A binder for this site has to cover exposed hydrophobic side chains on β-strands while accommodating the aspartates and arginines around them. The target is an SsgA family sporulation/cell division regulator from Nocardioides, and the binder is a helical miniprotein of 71 residues.

Target sequence: MLNDGESRSTSQQIDHQISQDIVLRCVDADGRTMALTTTFGYAPSDPFAVTATFRTAWREVVWTFARELLSQGQNEPAGDGDVHIWPCLDAEGRAIVIIELASPDGELLVQAPARDVSAFLGRTHALVPNGTESAHIDVDDLIDQLLAI

Starting binder: SFTLEDAMEIQTTLLFGYYEEKEDEGMDNEEIYENAVEDLREQFEGFKDTDPEYDRLFNKYKREIYEEFLG

Computed backbone of the complex, before any changes:
Amino acid sequence: MLNDGESRSTSQQIDHQISQDIVLRCVDADGRTMALTTTFGYAPSDPFAVTATFRTAWREVVWTFARELLSQGQNEPAGDGDVHIWPCLDAEGRAIVIIELASPDGELLVQAPARDVSAFLGRTHALVPNGTESAHIDVDDLIDQLLAI
Amino acid sequence: SFTLEDAMEIQTTLLFGYYEEKEDEGMDNEEIYENAVEDLREQFEGFKDTDPEYDRLFNKYKREIYEEFLG
Repeated sequence: MLNDGESRSTSQQIDHQISQDIVLRCVDADGRTMALTTTFGYAPSDPFAVTATFRTAWREVVWTFARELLSQGQNEPAGDGDVHIWPCLDAEGRAIVIIELASPDGELLVQAPARDVSAFLGRTHALVPNGTESAHIDVDDLIDQLLAI
Repeated sequence: SFTLEDAMEIQTTLLFGYYEEKEDEGMDNEEIYENAVEDLREQFEGFKDTDPEYDRLFNKYKREIYEEFLG
């Protein structure tokens, strides 16, 4: 029962974060399919968001969007701003989730295995159940952000 | 937010992977360069007249493709 204070915080902090490698498939205009290794991330400190980190030849490109958007998009078309997500079948009939970034500045359309998306979201919901996100918000930090009005 | 630079960088990384396999299969590196640059151009040319960074970014990643396969 004895809580170890900040001296063991690294071990506890790691237990409070989710990271899962998911191989995405990109299809170009010629129909070529290219694999893109991506890391999906979630942390209770930003409880409404998930990240997708794409590793390029030079750096990591981090893409952040709503967890709820991904959760809805695995079952039915869902969109919010530049991000649109919907379930589909690939050419071999396997269940996938399409994730589209479509903005005036660029477009990226990727396919994720539906089972990998479901597993990732399940892990995030086990850590921070849907509807409990607000309990992880730092109220003082939120007030500071709102004072920027 | 997702930018044209982000999109071109990801695509160039994918082109490196694709054409490195073609190089291992014996495709000529000058042919690889020309094909990869054309692939990049075809994907993003729609932004040429609407994004003021297009020319700079396209030339940046064209140079990176050159260095990867011909440099």

All structures and outcomes here come from computational prediction, with nothing measured at the bench. Each mutant is compared with the reference, the best design up to that point, which at first is the starting binder.

## Mutant 1: E9D/E42K

E9D/E42K outperforms the starting binder in silico. On binder helix 1, the shorter Asp9 keeps the salt bridge to target Arg59 but loses a hydrogen bond to Thr56. On helix 2, Lys42 pairs with target Asp30, where glutamate had no lasting partner. The new charge pair may explain the gain, though neither change is tested alone. Both enter the reference.

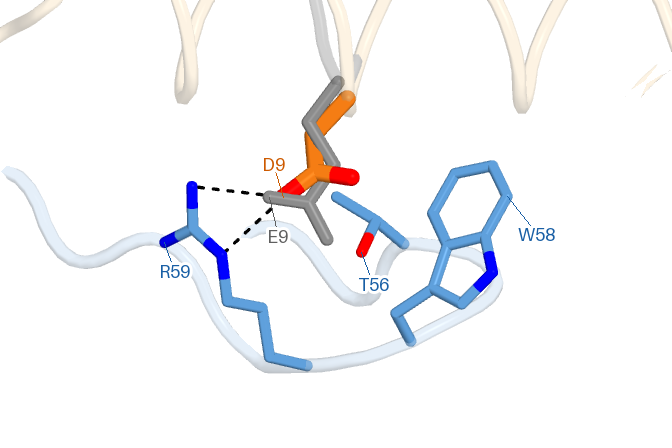
E9D, with the old side chain gray, the new one orange, and target Thr56, Trp58 and Arg59 blue. These views use one predicted model apiece and draw its polar contacts as dashes; the discussion ignores those that don't recur across predictions.

## Mutant 2: D9R

D9R is predicted to diminish binding sharply. No reliable bound arrangement emerges, so new contacts are unknown. Replacing the partner of target Arg59 with another arginine plausibly turns attraction into repulsion.

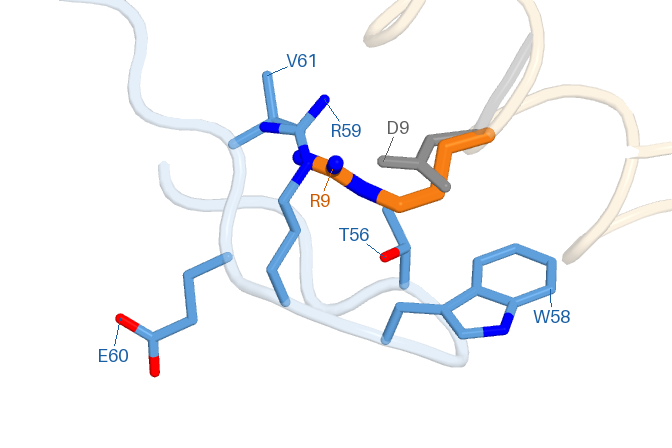
D9R overlaid on the earlier pose, near target Thr56, Trp58 and Arg59.

## Mutant 3: L4K/Y19D

L4K/Y19D underperforms badly in silico and cannot be placed on the target with confidence. In the reference, binder Leu4 and Tyr19, both on helix 1, only graze target Asp105 and Arg32, respectively. Such light contacts do not explain so large a loss.

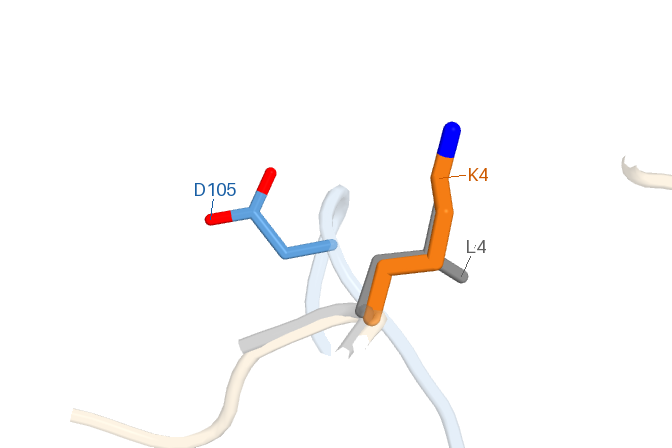
L4K beside target Asp105.

## Mutant 4: D9L/L15F

D9L/L15F is expected to hurt greatly. Binder Leu9 lies against target Thr56, Trp58, Arg59 and Val61, and binder Phe15 gains contact with target Met34, but the salt bridge from position 9 disappears. Together with D9R, this suggests a need for an acid there, although Phe15 may share the blame.

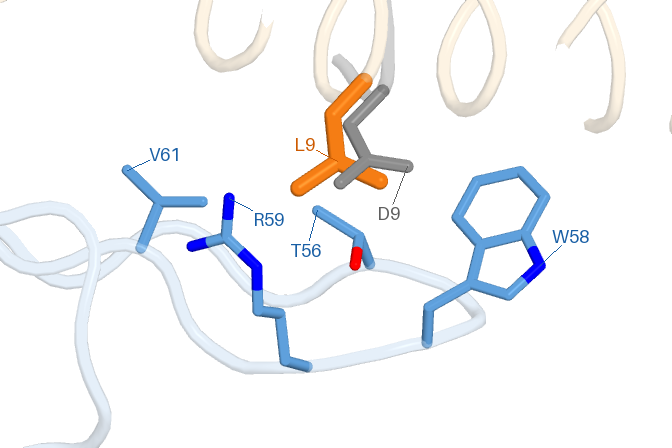
D9L among target Thr56, Trp58, Arg59 and Val61.

## Mutant 5: E45A

E45A leaves predicted binding about the same. Neither side chain at this helix 2 position holds a contact with the target, and the reference keeps Glu45.

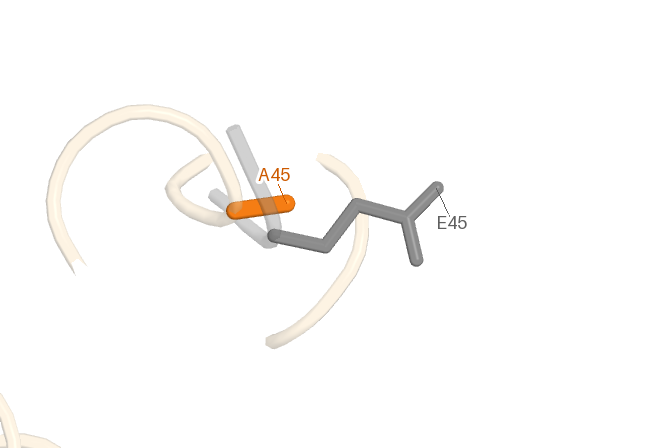
E45A, with no target residue near enough to draw.

## Mutant 6: F2E

A large drop in predicted binding follows F2E. Phe2, in the binder's N-terminal loop, rests on target Trp63 and Leu101, whereas glutamate finds no stable partner. A carboxylate probably suits this nonpolar patch poorly, and contacts gained elsewhere do not compensate.

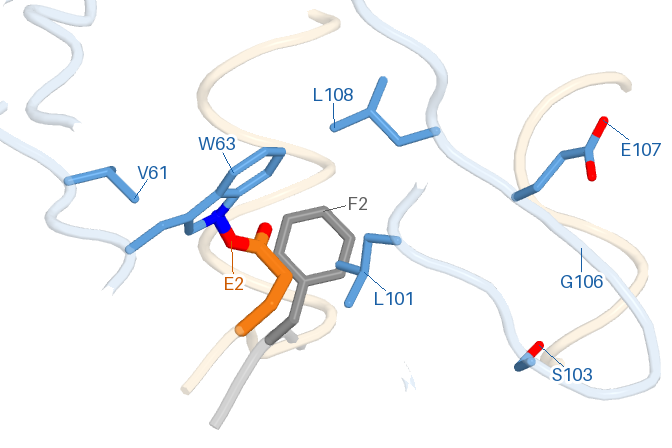
F2E near target Trp63, Leu101 and Leu108.

## Mutant 7: I10Y

I10Y falls far behind the reference in silico. Binder Ile10, on helix 1, nestles among target Leu36, Phe54, Val61 and Leu108. Tyrosine may be too bulky or polar for this cluster, but there is no trustworthy model of the mutant complex to check.

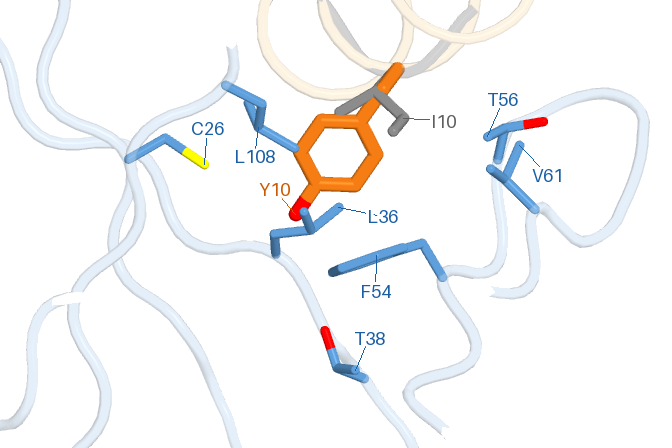
I10Y overlaid on the earlier pose, among target Leu36, Phe54, Val61 and Leu108.

## Mutant 8: F2M/T12I

F2M/T12I is predicted to diminish binding severely. Binder Met2 still meets target Trp63 and Leu101, adding Leu108 and a backbone hydrogen bond to Ser103. Binder Ile12 touches target Trp58, as threonine did. The contacts leave the loss unexplained; the ring at position 2 may matter, but the changes are not separated.

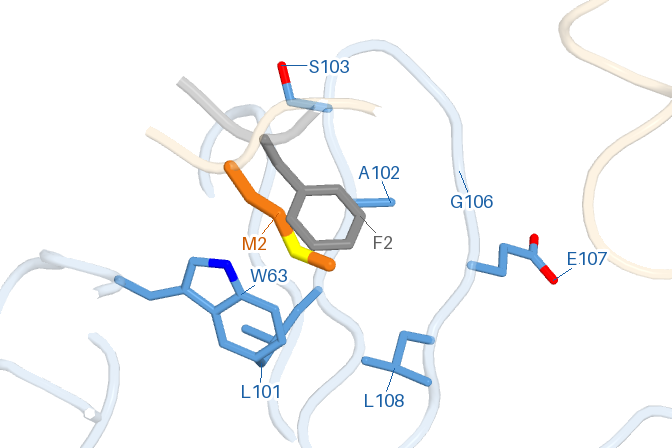
F2M near target Trp63, Leu101, Ser103 and Leu108.

## Mutant 9: L14A

L14A is predicted to boost binding. Binder Leu14, on helix 1, contacts target Cys26, Met34 and Leu36, while alanine keeps only Cys26. However, binder Thr13 now reaches target Leu36, and binder Leu15 reaches target Met34. A smaller side chain may let the helix settle more comfortably against the strands. Ala14 joins the reference.

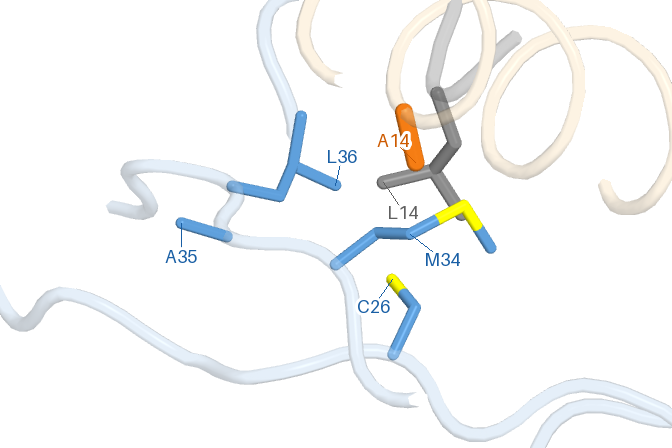
L14A facing target Cys26, Met34 and Leu36.

## Mutant 10: Y19Q

Y19Q is expected to hurt a great deal. In the current reference, binder Tyr19 hydrogen-bonds to target Arg32. Glutamine makes no persistent contact, perhaps for lack of reach. Binder Phe2 and Thr13 also lose contacts, suggesting a wider shift.

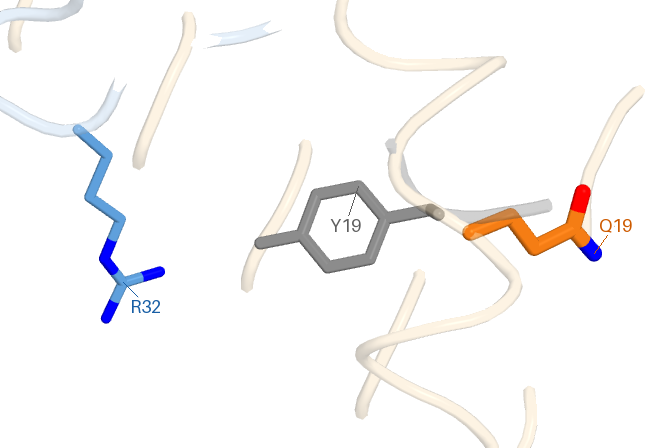
Y19Q beside target Arg32.

## Mutant 11: I10A/Y18F

In silico, I10A/Y18F underperforms by a wide margin. Binder Ala10 retains target Leu108 but loses Phe54 and Val61, while binder Phe18 preserves tyrosine's contacts with target Arg32 and Met34. An underfilled hydrophobic cluster is the likelier cause, though the change at position 18 cannot be excluded.

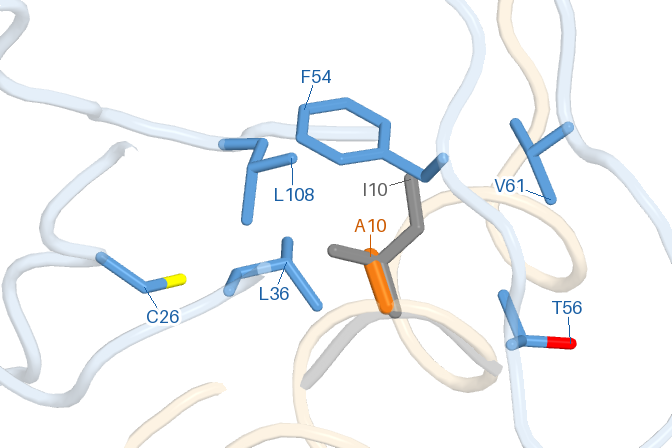
I10A among target Phe54, Val61 and Leu108.

## Mutant 12: Y18W/F44Y

Y18W/F44Y roughly ties with the reference in silico. Binder Trp18 lies on target Arg32 and Met34, as tyrosine does. On binder helix 2, Tyr44 turns a glancing contact with target Glu107 into a hydrogen bond to its backbone. With no net benefit, neither change is kept.

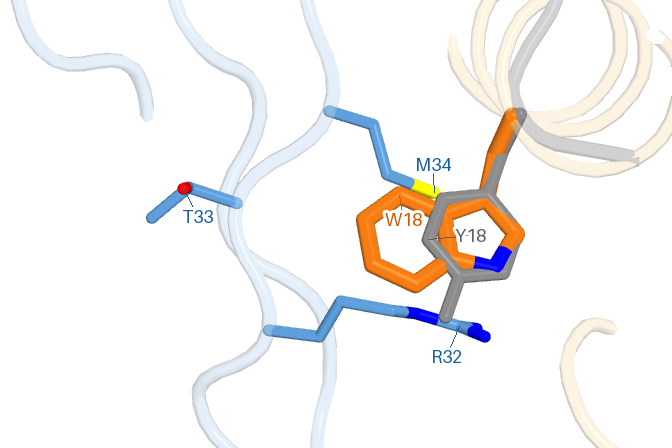
Y18W against target Arg32 and Met34.

## Mutant 13: Q11F/Y18R

Q11F/Y18R is expected to help. On binder helix 1, Gln11 only brushes target Cys26, Asp28, Met34 and Leu108, whereas phenylalanine packs against them. Binder Arg18 keeps contact with target Arg32 and Met34 and adds a salt bridge to Asp28, despite the nearby positive charge of Arg32. Better nonpolar coverage and charge pairing could both contribute, and both changes pass into the reference.

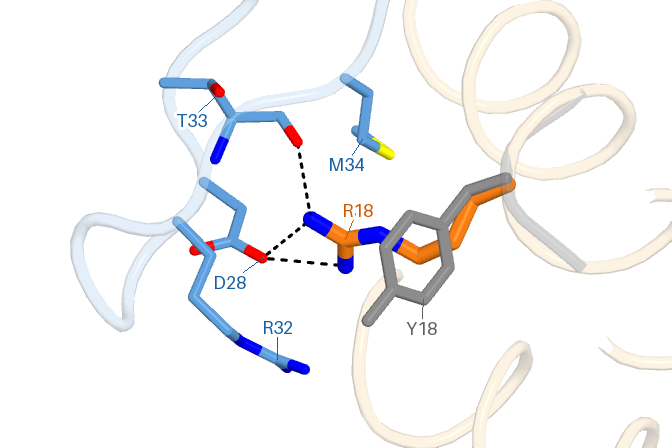
Y18R near target Asp28, Arg32 and Met34.

## Mutant 14: T12N

T12N makes little difference to predicted binding. Binder position 12 loses touch with target Trp58, and binder Thr13 loses its hydrogen bond to target Ala57. A new hydrogen bond from binder Asp9 to target Thr56 may offset the losses. Thr12 stays.

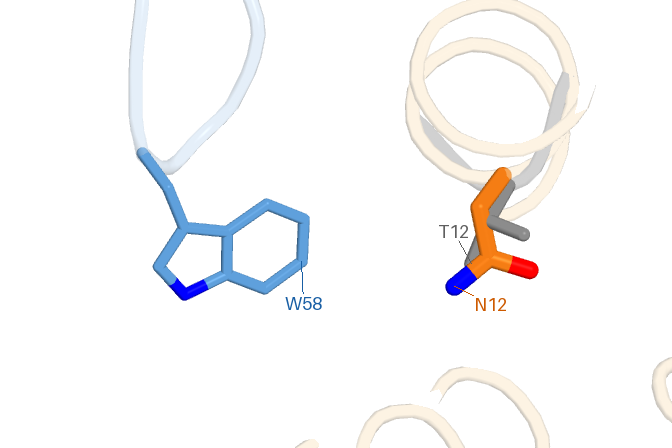
T12N beside target Trp58.

## Mutant 15: R18Y/Q43E

R18Y/Q43E underperforms in silico. Restoring binder Tyr18 removes the salt bridge to target Asp28, although binder Tyr19 regains its hydrogen bond to target Arg32. On binder helix 2, Glu43 keeps glutamine's hydrogen bond to the backbone of target Ala29. Either the lost bridge or extra negative charge near the target's aspartates could be responsible.

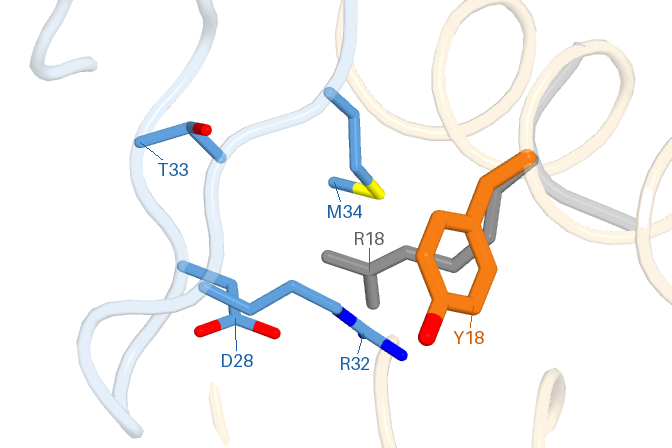
R18Y near target Asp28, Arg32 and Met34.

## Mutant 16: Y61Q

Y61Q is essentially neutral in silico and is not adopted. Tyr61, on binder helix 3, leans on target Trp58, which glutamine hardly reaches. That contact appears to contribute little.

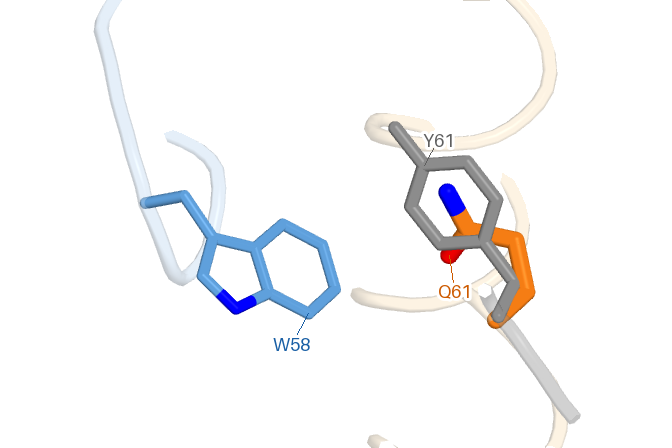
Y61Q beside target Trp58.

## Mutant 17: F47Y

Predicted binding holds steady with F47Y. Phe47, on binder helix 2, covers the target from Pro104 to Glu107. Tyrosine stays on Asp105 and Gly106 of that stretch, trading the remaining packing for a hydrogen bond to the Glu107 backbone. The exchange seems even, and the reference keeps Phe47.

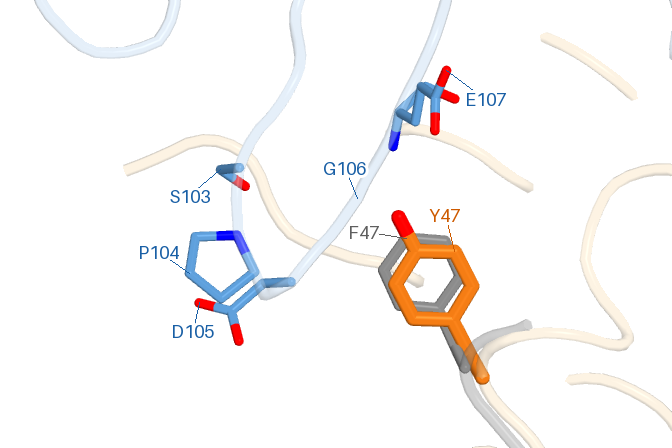
F47Y along target Pro104, Asp105, Gly106 and Glu107.

## Mutant 18: Y61V

Y61V is expected neither to help nor to hurt appreciably. Valine gives up the contact with target Trp58, again suggesting that the binder can spare it. The reference is unchanged.

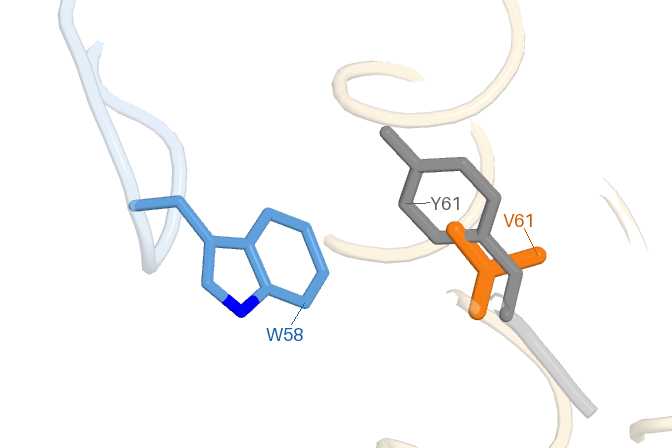
Y61V near target Trp58.

## Mutant 19: R18Y/F47Q

R18Y/F47Q is predicted to diminish binding. Binder Tyr18 again forfeits the salt bridge to target Asp28, and binder Gln47 merely skims target Asp105 and Gly106, where phenylalanine packed. Both mutants that remove Arg18 lose ground, which supports a role for the bridge, but each carries a second change.

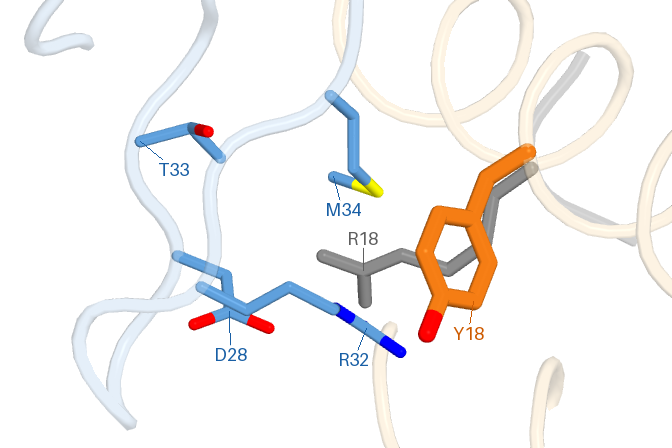
R18Y with target Asp28, Arg32 and Met34.

## What the target wants

The best design overall is mutant 13, which carries E9D/Q11F/L14A/Y18R/E42K and far outperforms the starting binder in silico.

Final binder: SFTLEDAMDIFTTALFGRYEEKEDEGMDNEEIYENAVEDLRKQFEGFKDTDPEYDRLFNKYKREIYEEFLG

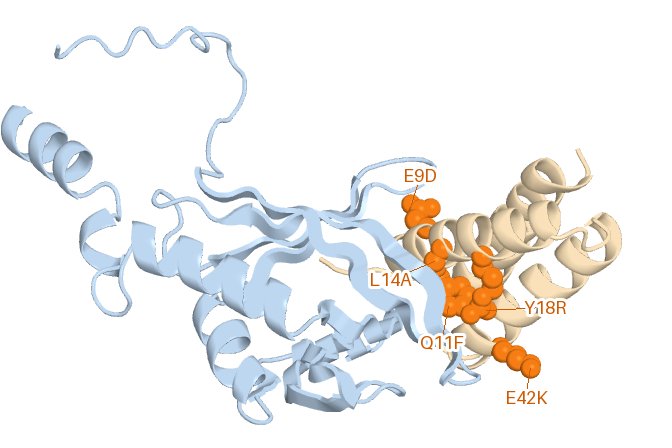
The final complex, with the target pale blue, the binder pale orange, and side chains that differ from the start as orange spheres.

The predictions favor a closely fitted hydrophobic center, supplied mostly by binder helix 1. Ile10 suits the cluster around target Phe54, and binder position 14 does better with alanine than with leucine. Binder Phe2 covers target Trp63 and Leu101, while binder Phe11, tested only alongside Arg18, covers target Cys26 and Met34.

Around this center, they favor complementary charges: binder Asp9 opposite target Arg59, binder Arg18 opposite target Asp28, and binder Lys42 opposite target Asp30, though each arrives with another change. They also support keeping binder Tyr19, whose contact with target Arg32 comes and goes, and probably an aromatic ring at position 47. Binder positions 45 and 61 tolerate the substitutions tried.

The changes to avoid, by these predictions, are a charge in place of binder Phe2, loss of the acid at position 9, and a much larger or, probably, much smaller side chain at position 10.